Designing a minibinder against the flagellar protein FlgN

The target was the flagellar protein FlgN from a Deltaproteobacteria bacterium.

Target sequence: MQQLIGLLERKNLCFRSFNKLCQDFLDDIAKGEAGNLEVFQKRRKGLISVLEQLEFEVSNFLNGMVPDAEIPREVRTKVDLLLREKDSIVKSILDLDLQILAYIDRMKDETIQKLQSLQSGRRTVGAYRSPMDTVEAAEGTKILDHEA

Starting binder sequence: MEDLEKKMEEFLKYADKIPGSSELAKIVKEAFEKVKKRKDTSPLAKSFLMDIIDLFIVLIKSELIDLKIRKL

Modelled complex:
């Protein structure tokens, strides 16, 4: 059972690293620095590969367990905490990914609008174009819906 | 776009297998439909959406394993 806890701890470390990678990239974009999307995607793929290997190791551990194995209460509590931590980190990662996607999509729209319309009043959710408003713009549904 | 549609189709097969995955699946479906509606979507946005879908496939497989752990 300590092997399972160790694997789940390593998974959560990987998820926290993933979350930091996404947050750092989004922060760089918000500062107006040129983010290197190719480097970001490469590091992201590396973390996904580590996650896949860890999930394979967890699956192998579970398949090797005896069906009636008794699990101490302390182990159960620790496992539950690790699973809850994972769920929280994953939700954060997904929110960050959608914000990054919306940023990439918005940049293209703004470039096209400048070429075609000389900024002649086309409204986007970008009434909040400042970095402070990026979170609200990351609900890209408003942006995409208005442009569909 | 063909590659993105293939990834989305794969994702949906996994999402149907997990009762607790509906919120994640909804997020991915909404992002995919927005990209699909925009015929001028940049190659970078398509590439990144494919990366998001790859993550979601890993997350769904992870959730299947977590369900086994919760039954212990």
């Amino acid at each position: 059972m300590q092997q399972l806890i160790g694997l789940l701890e390593r998974k959560n470390l990987c998820f926290r690293s993933f979350n930091k990678l996404c947050q750092d990239f989004l922060d760089d974009i918000a500062k107006g620095e040129a983010g290197n999307l190719e480097v970001f995607q490469k590091r992201r793929k590396g973390l996904i590969s580590v996650l896949e290997q860890l999930e394979f190791e967890v699956s192998n551990f579970l398949n090797g367990m005896v069906p009636d194995a008794e699990i101490p209460r302390e182990v159960r509590t620790k496992v539950d905490l690790l699973l809850r931590e994972k769920d929280s980190i994953v939700k954060s990662i997904l929110d960050l990914d959608l914000q990054i996607l919306a940023y990439i999509d918005r940049m293209k729209d703004e470039t096209i609008q400048k070429l075609q319309s000389l900024q002649s009043g086309r409204r986007t959710v970008g009434a909040y174009r400042s970095p402070m408003d990026t979170v609200e713009a990351a609900e890209g549904t408003k942006i995409l819906d208005h442009e569909a | 776009m063909e590659d993105l549609e293939k990834k989305m189709e794969e994702f949906l097969k996994y999402a149907d297998k997990i009762p607790g995955s509906s919120e994640l699946a909804k997020i991915v479906k909404e992002a995919f439909e927005k990209v699909k509606k925009r015929k001028d979507t940049s190659p970078l946005a398509k590439s990144f959406l494919m990366d998001i879908i790859d993550l979601f496939i890993v997350l769904i497989k992870s959730e299947l394993i977590d369900l086994k752990i919760r039954k212990l």

All structures and effects on binding below came from computer prediction, so they are plausible estimates and not measurements.

The first trial made the binder mutations Lys34His, Asp40Trp, Ala45Val and Lys68Leu, and computed binding stayed about level. The loop residue Asp40 had hydrogen bonded through its backbone to target Lys108, while sitting near the like charge of target Asp109. Tryptophan kept no steady contact there. Val45 gained packing on target Ile104, and His34 and Leu68 only grazed the target. The small gains and losses may have cancelled, and the starting design remained the running best.

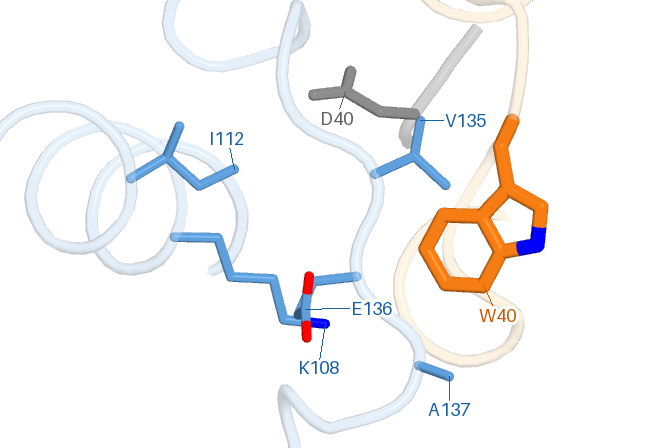
Asp40Trp near target Lys108, Ile112 and Val135, with the old side chain gray, the new one orange and target residues blue. Only one of the repeated predictions is pictured each time, with dashes for its possible hydrogen bonds; only those that persist from model to model count as bonds in the text.

Trial 2 combined Leu44Phe, Ile52Arg, Val58Leu and Leu59Pro, which were predicted to destabilize the complex severely. All four sat on the binder's third helix, its main contact surface. Ile52 had rested on target Asp97 and Leu101, and Leu59 on target Phe15, Val90 and Leu94. The mutant could not be placed reliably, so its contacts were unknown. Proline, which lacks the backbone NH that a helix needs, was a plausible culprit.

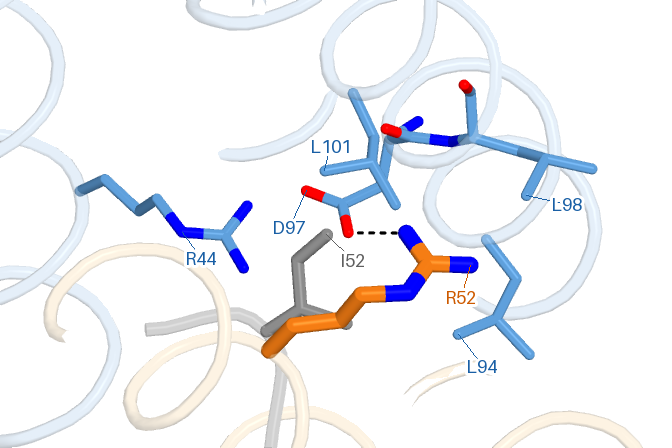
Ile52Arg with target Leu94, Asp97 and Leu101.

With Ala45Gln alone, in trial 3, computed binding hardly moved. The longer side chain reached target Ile104 and hydrogen bonded to target Asp105, both of which alanine had only brushed. However, binder Arg38 lost its salt bridges to target Asp105 and Asp109, so one polar interaction seemed to replace others. The mutation was not kept.

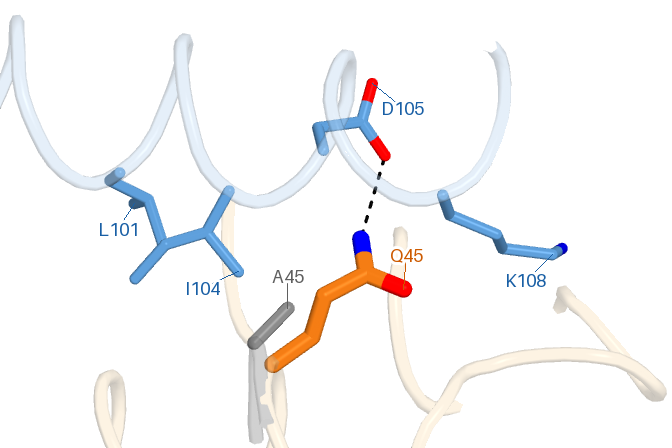
Ala45Gln with target Leu101, Ile104 and Asp105.

Trial 4 made Leu59Val, and computed binding went up. Valine, one carbon smaller, kept leucine's contacts with target Phe15 and Val90 but no longer reached target Leu94, which binder Leu24 also left. These losses did not explain the gain, although a compact side chain may have let the helix sit more comfortably. This design became the running best.

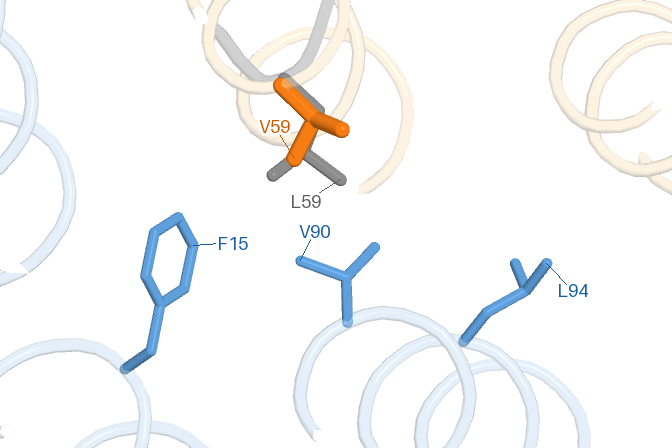
Leu59Val with target Phe15, Val90 and Leu94.

Glu23Arg and Leu44Tyr, in trial 5, left the predicted stability of the complex much as it was. Position 23, on the second helix, made no lasting target contact with either charge. Tyr44 lay against target Leu37 just as leucine had, suggesting room for a ring but little reward for one. Neither mutation was carried forward.

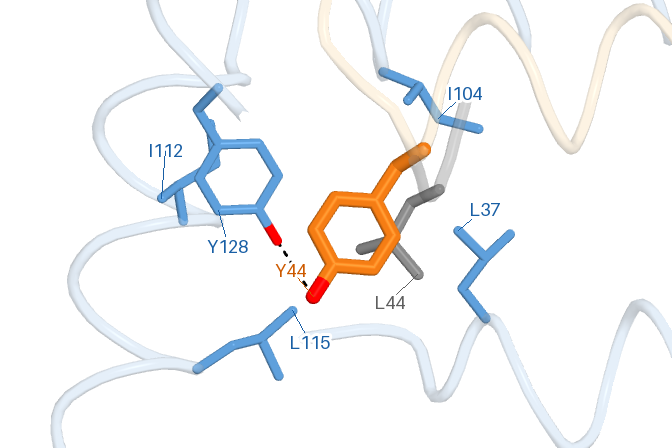
Leu44Tyr with target Leu37, Ile104 and Ile112.

Trial 6 introduced Ile27Glu, Phe48Arg, Val59Met and Asp66Arg, and computed binding fell steeply. Phe48 had filled a largely hydrophobic site that included target Phe40, Ile100, Leu101 and Ile104. Arginine formed a salt bridge with target Asp97, but lost Ile100 and Leu101 and lay near the positive target Arg44. Glu27 let go of target Leu94, and Met59 of target Phe15. Arg66 paired with target Asp80 and Asp87 but faced the like charge of target Lys86. The new salt bridges apparently could not repay the lost packing.

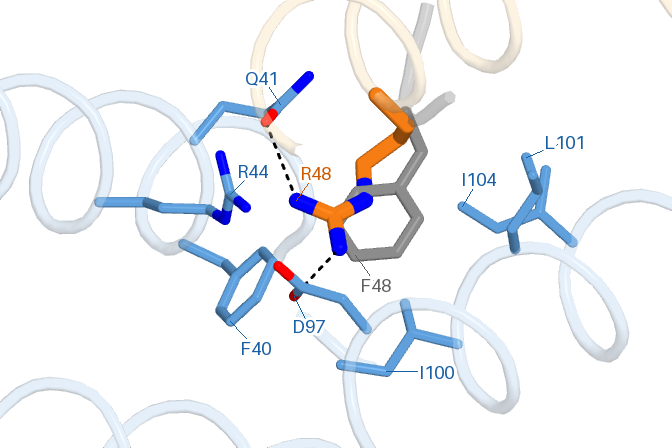
Phe48Arg with target Phe40, Arg44, Asp97 and Leu101.

In trial 7, Arg38Glu with Asp66Thr was predicted to destabilize the complex. Reversing the charge at loop position 38 removed the salt bridges to target Asp105 and Asp109. Thr66 still touched target Leu83, but offered target Lys86 only a hydrogen bond in place of a salt bridge. Either loss of charge pairing could have been responsible.

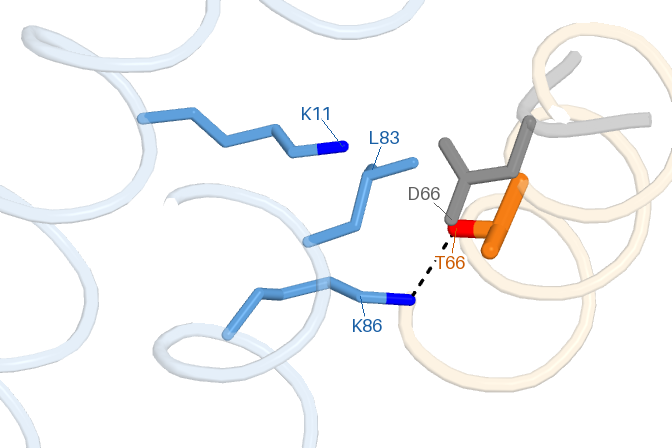
Asp66Thr with target Lys11, Leu83 and Lys86.

Trial 8 brought together Arg38Asn, Ala45Val, Ser62Pro and Asp66Phe, and computed binding went down by a wide margin. Ser62 had hydrogen bonded to target Lys11, Glu55 and Lys86. Proline gave up those bonds and probably strained the third helix, while Asn38 lost the arginine's salt bridges. Val45 packed on target Leu101 and Ile104. Phe66 traded its predecessor's salt bridge for broad hydrophobic contact, including target Leu4, Leu8 and Val79, yet this extra packing did not rescue the design.

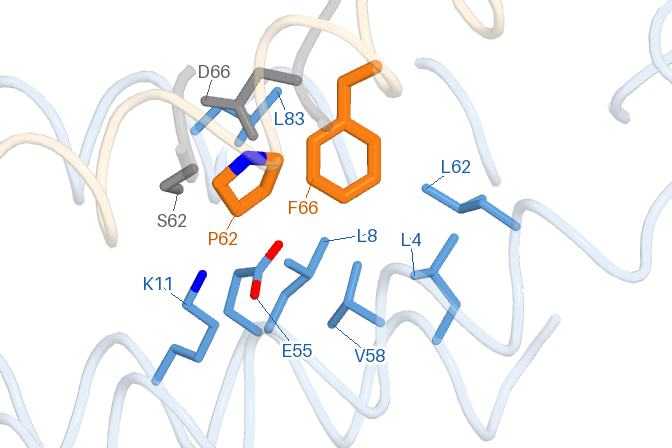
Asp66Phe and Ser62Pro with target Leu4, Leu8, Lys11 and Glu55.

Asp51Asn and Leu55Phe, in trial 9, were predicted to stabilize the complex. Leu55 had touched target Phe18 and Ile48. The larger ring kept both and extended to target Phe15, Leu51 and Ile93, apparently filling a hydrophobic pocket more completely. Neutral Asn51 hydrogen bonded to target Arg44 and to the backbone of target Gln41, the same residues that aspartate had engaged. The ring offered the clearer explanation, though it was not tested separately. Both mutations entered the running best.

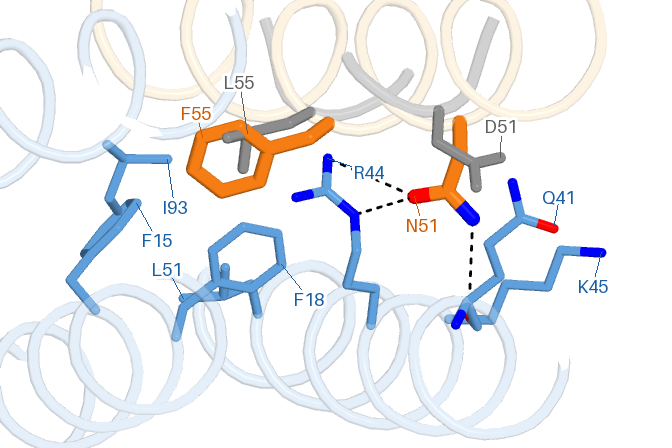
Leu55Phe and Asp51Asn with target Phe15, Phe18, Gln41, Arg44 and Ile93.

Trial 10 made Leu24Met, Ala45Thr, Glu63Asn and Ile65Val, and computed binding rose. Glu63 had paired with target Lys86 but lay close to the negative target Asp87. Asparagine kept a hydrogen bond to the lysine without that likely repulsion. Thr45 added a hydrogen bond to target Asp105. Val65 touched target Glu55 as isoleucine had, and Met24 made only faint contact with target Leu94. The better polar matches may have driven the gain, but the credit could not be divided. All four were carried forward in the running best.

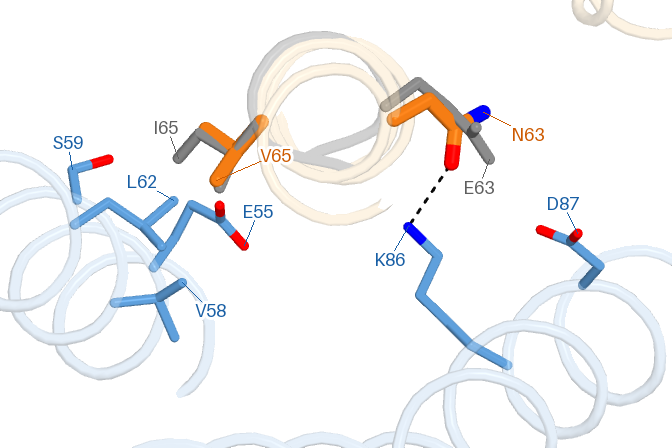
Ile65Val and Glu63Asn with target Glu55, Lys86 and Asp87.

Ile52Tyr and Ile69Tyr followed in trial 11 and were predicted to destabilize the complex greatly. Tyr52 stayed on target Asp97 but lost target Leu101. Tyr69, near the end of the third helix, kept target Leu62 and Leu83 but exchanged target Leu4 for Val79. The binder shifted as a whole, and its Ile27 and Leu49 lost their packing, suggesting that at least one ring was too bulky for its site.

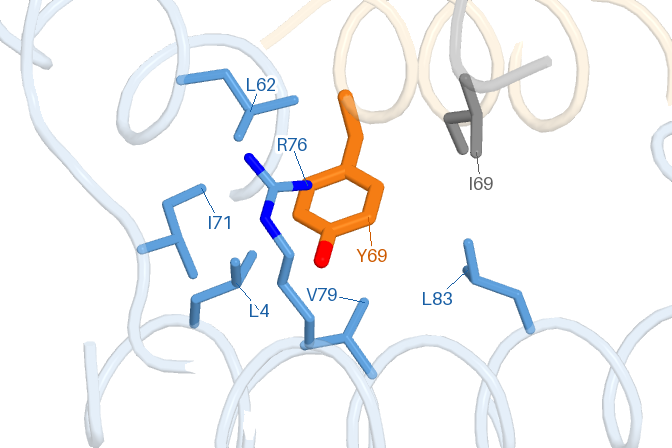
Ile69Tyr with target Leu4, Leu62, Val79 and Leu83, the old binder laid onto the new pose.

In trial 12, Ser42Val, Leu49Glu, Ile52Arg and Asp66Trp sent computed binding sharply down. Val42 gained contact with target Lys108. Glu49 and Arg52 placed charges against the hydrophobic target Leu101, although the arginine also paired with target Asp97. Trp66 lay among target Leu8, Leu82 and Leu83 and could form no salt bridge to target Lys86. The binder again moved, and its Phe55 lost target Leu51. Both added bulk and poorly placed charge may have contributed.

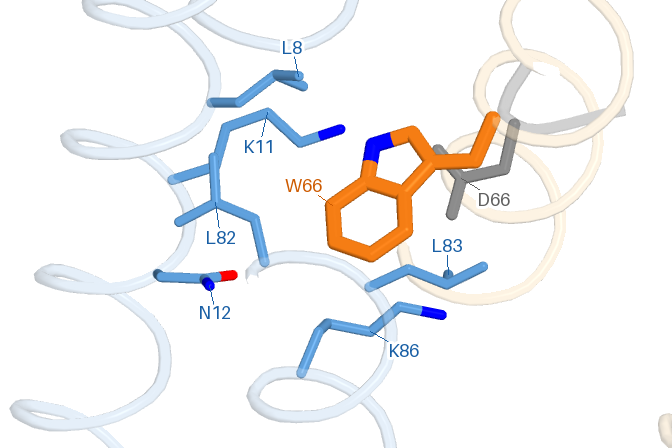
Asp66Trp with target Leu8, Leu82, Leu83 and Lys86.

Trial 13 tested Ile27Lys and Val58Ala, with no clear change in computed binding. Lys27 still leaned on target Leu94, presumably through the hydrocarbon part of its side chain. Ala58 gave up valine's packing on target Leu51 and Glu52, which suggested that those contacts mattered little. The running best was unchanged.

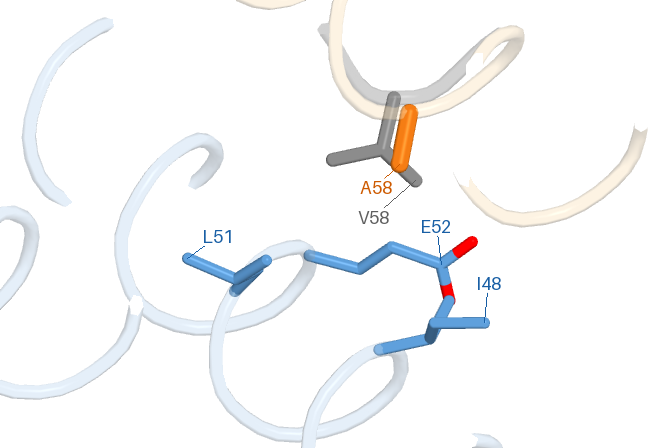
Val58Ala with target Ile48, Leu51 and Glu52.

Asp16Ser and Ser62Ile, in trial 14, were predicted neither to stabilize nor to destabilize the complex appreciably. Position 16, on the first helix, stayed clear of the target. Ile62 replaced serine's hydrogen bonds with packing against target Lys11, Phe15, Leu51 and Glu55, apparently an even exchange. The pair was not retained.

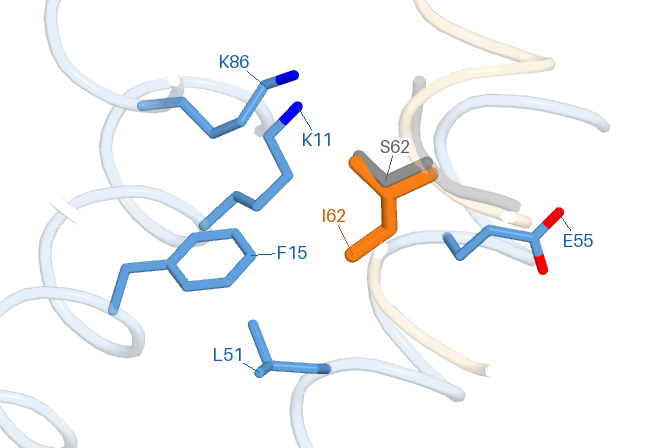
Ser62Ile with target Lys11, Phe15, Leu51 and Glu55.

Trial 15 combined Leu44His, Phe55Leu, Asp66Glu and Ile69Gln, and computed binding went down. His44 and Glu66 preserved their predecessors' contacts. Returning to leucine at position 55 gave up target Phe15, Leu51 and Ile93, while polar Gln69 lost target Leu4 and Leu83. Thinner hydrophobic packing at these two sites was the likeliest cause, consistent with trial 9.

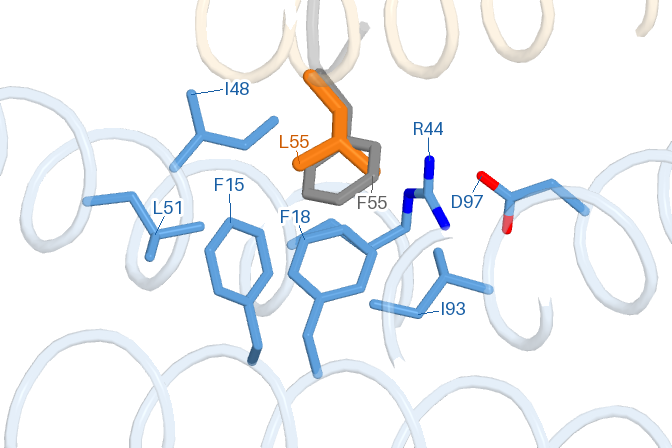
Phe55Leu with target Phe15, Phe18, Leu51 and Ile93.

When trial 16 paired Val58Ala with Ser62Ile, computed binding held roughly steady. Ala58 again withdrew from target Leu51, while Ile62, one helical turn away, packed on that leucine and on target Phe15 at the expense of serine's hydrogen bonds. This stretch seemed to accept several arrangements about equally, and the running best stayed in place.

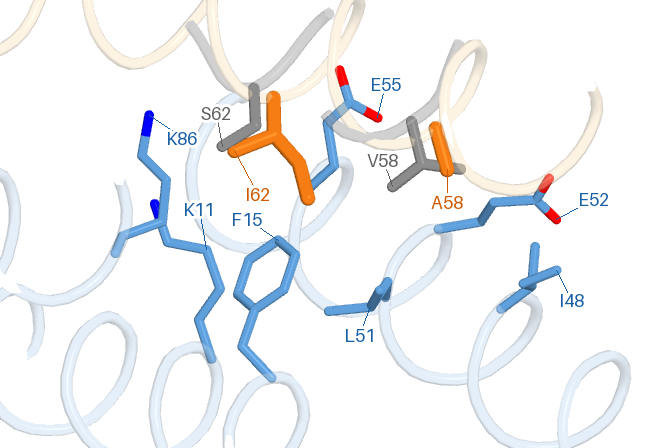
Ser62Ile and Val58Ala with target Lys11, Phe15, Leu51 and Glu52.

Trial 17 isolated Ile27Lys, which made little difference to the predicted stability of the complex. Lysine maintained isoleucine's contact with target Leu94, as the glutamate of trial 6 had not. Its longer chain could probably touch the leucine while leaving the charge in water. The mutation was not adopted.

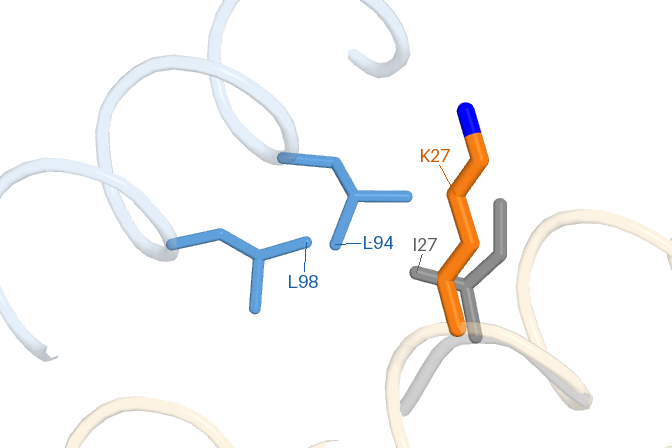
Ile27Lys with target Leu94 and Leu98.

Ser42Tyr alone, in trial 18, lowered computed binding. The small loop serine had scarcely reached target Met132, whereas tyrosine pressed against target Ile104 and Lys108. Binder Thr45 lost its packing on target Asp105, and binder Arg38 came near the like charge of target Lys108. The ring may have disturbed its neighbors more than its own contacts were worth.

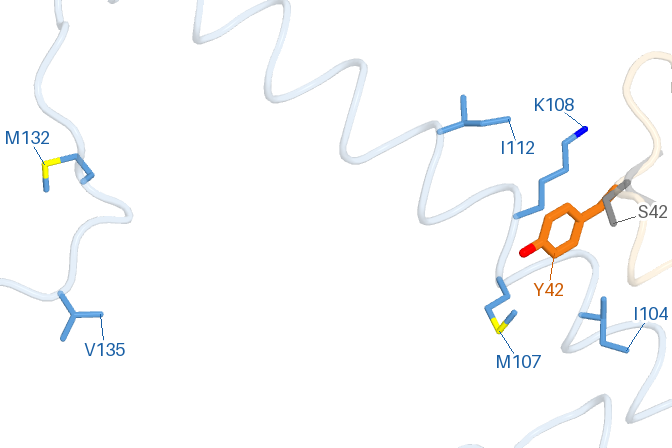
Ser42Tyr with target Ile104, Lys108 and Met132.

Trial 19 made Val28Ile and Val58Ala, and computed binding was essentially unchanged. The extra carbon of Ile28, on the second helix, firmed up a marginal contact with target Leu94. Ala58 once more lost target Leu51 and Glu52, with no evident net cost. Neither mutation was kept.

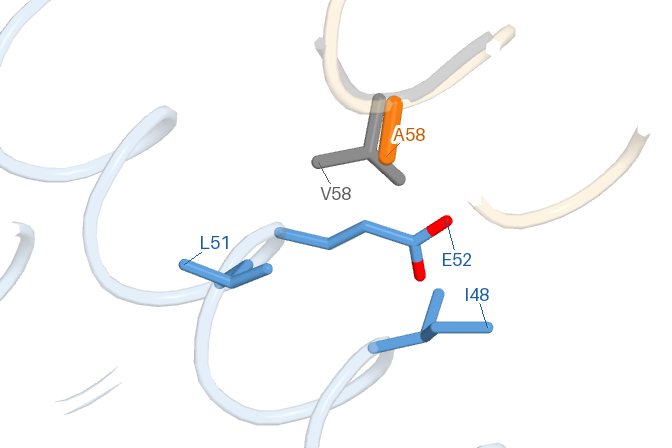
Val58Ala with target Ile48, Leu51 and Glu52.

The best design overall was that of trial 10, carrying Leu24Met, Ala45Thr, Asp51Asn, Leu55Phe, Leu59Val, Glu63Asn and Ile65Val. Its predicted binding was far better than that of the start, and its interface was modelled with confidence.

Final binder sequence: MEDLEKKMEEFLKYADKIPGSSEMAKIVKEAFEKVKKRKDTSPLTKSFLMNIIDFFIVVIKSNLVDLKIRKL

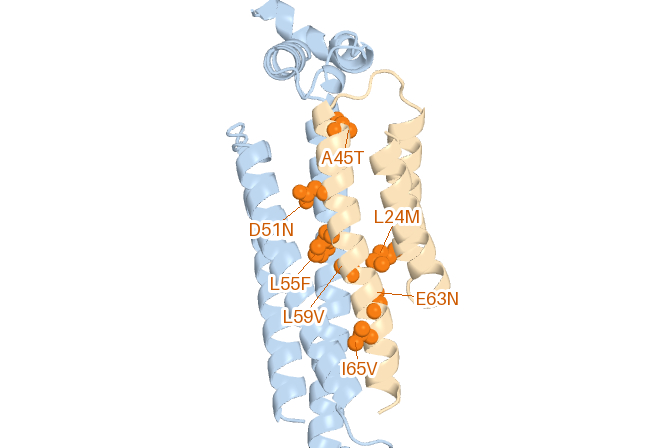
The final complex, with the target pale blue, the binder pale orange and side chains that differ from the start as orange spheres.

Against FlgN, the predictions favored an unbroken third helix bearing hydrophobic side chains sized to their sites. Binder positions 48 and 55 suited phenylalanine, the first against target Phe40, Ile100, Leu101 and Ile104, the second against target Phe15, Phe18 and Ile93. Valine was preferred to leucine at 59, beside target Val90. Isoleucine suited 52, on target Leu101, and 69, among target Leu4, Leu62 and Leu83.

Around this core, the predictions favored matched polar groups: binder Arg38 and Thr45 toward target Asp105, binder Asn51 toward target Gln41 and Arg44, and binder Asn63 and Asp66 toward target Lys86. Binder positions 27, 44, 58 and 62 tolerated some substitutions without gain.

The predictions disfavored tyrosine at binder position 42. They also went against designs with proline in the third helix, charge at 48, 49 or 52, large rings at 52, 66 or 69, or loss of Arg38, although these mutations were only seen in combinations. Additional contacts alone were no guarantee of better computed binding.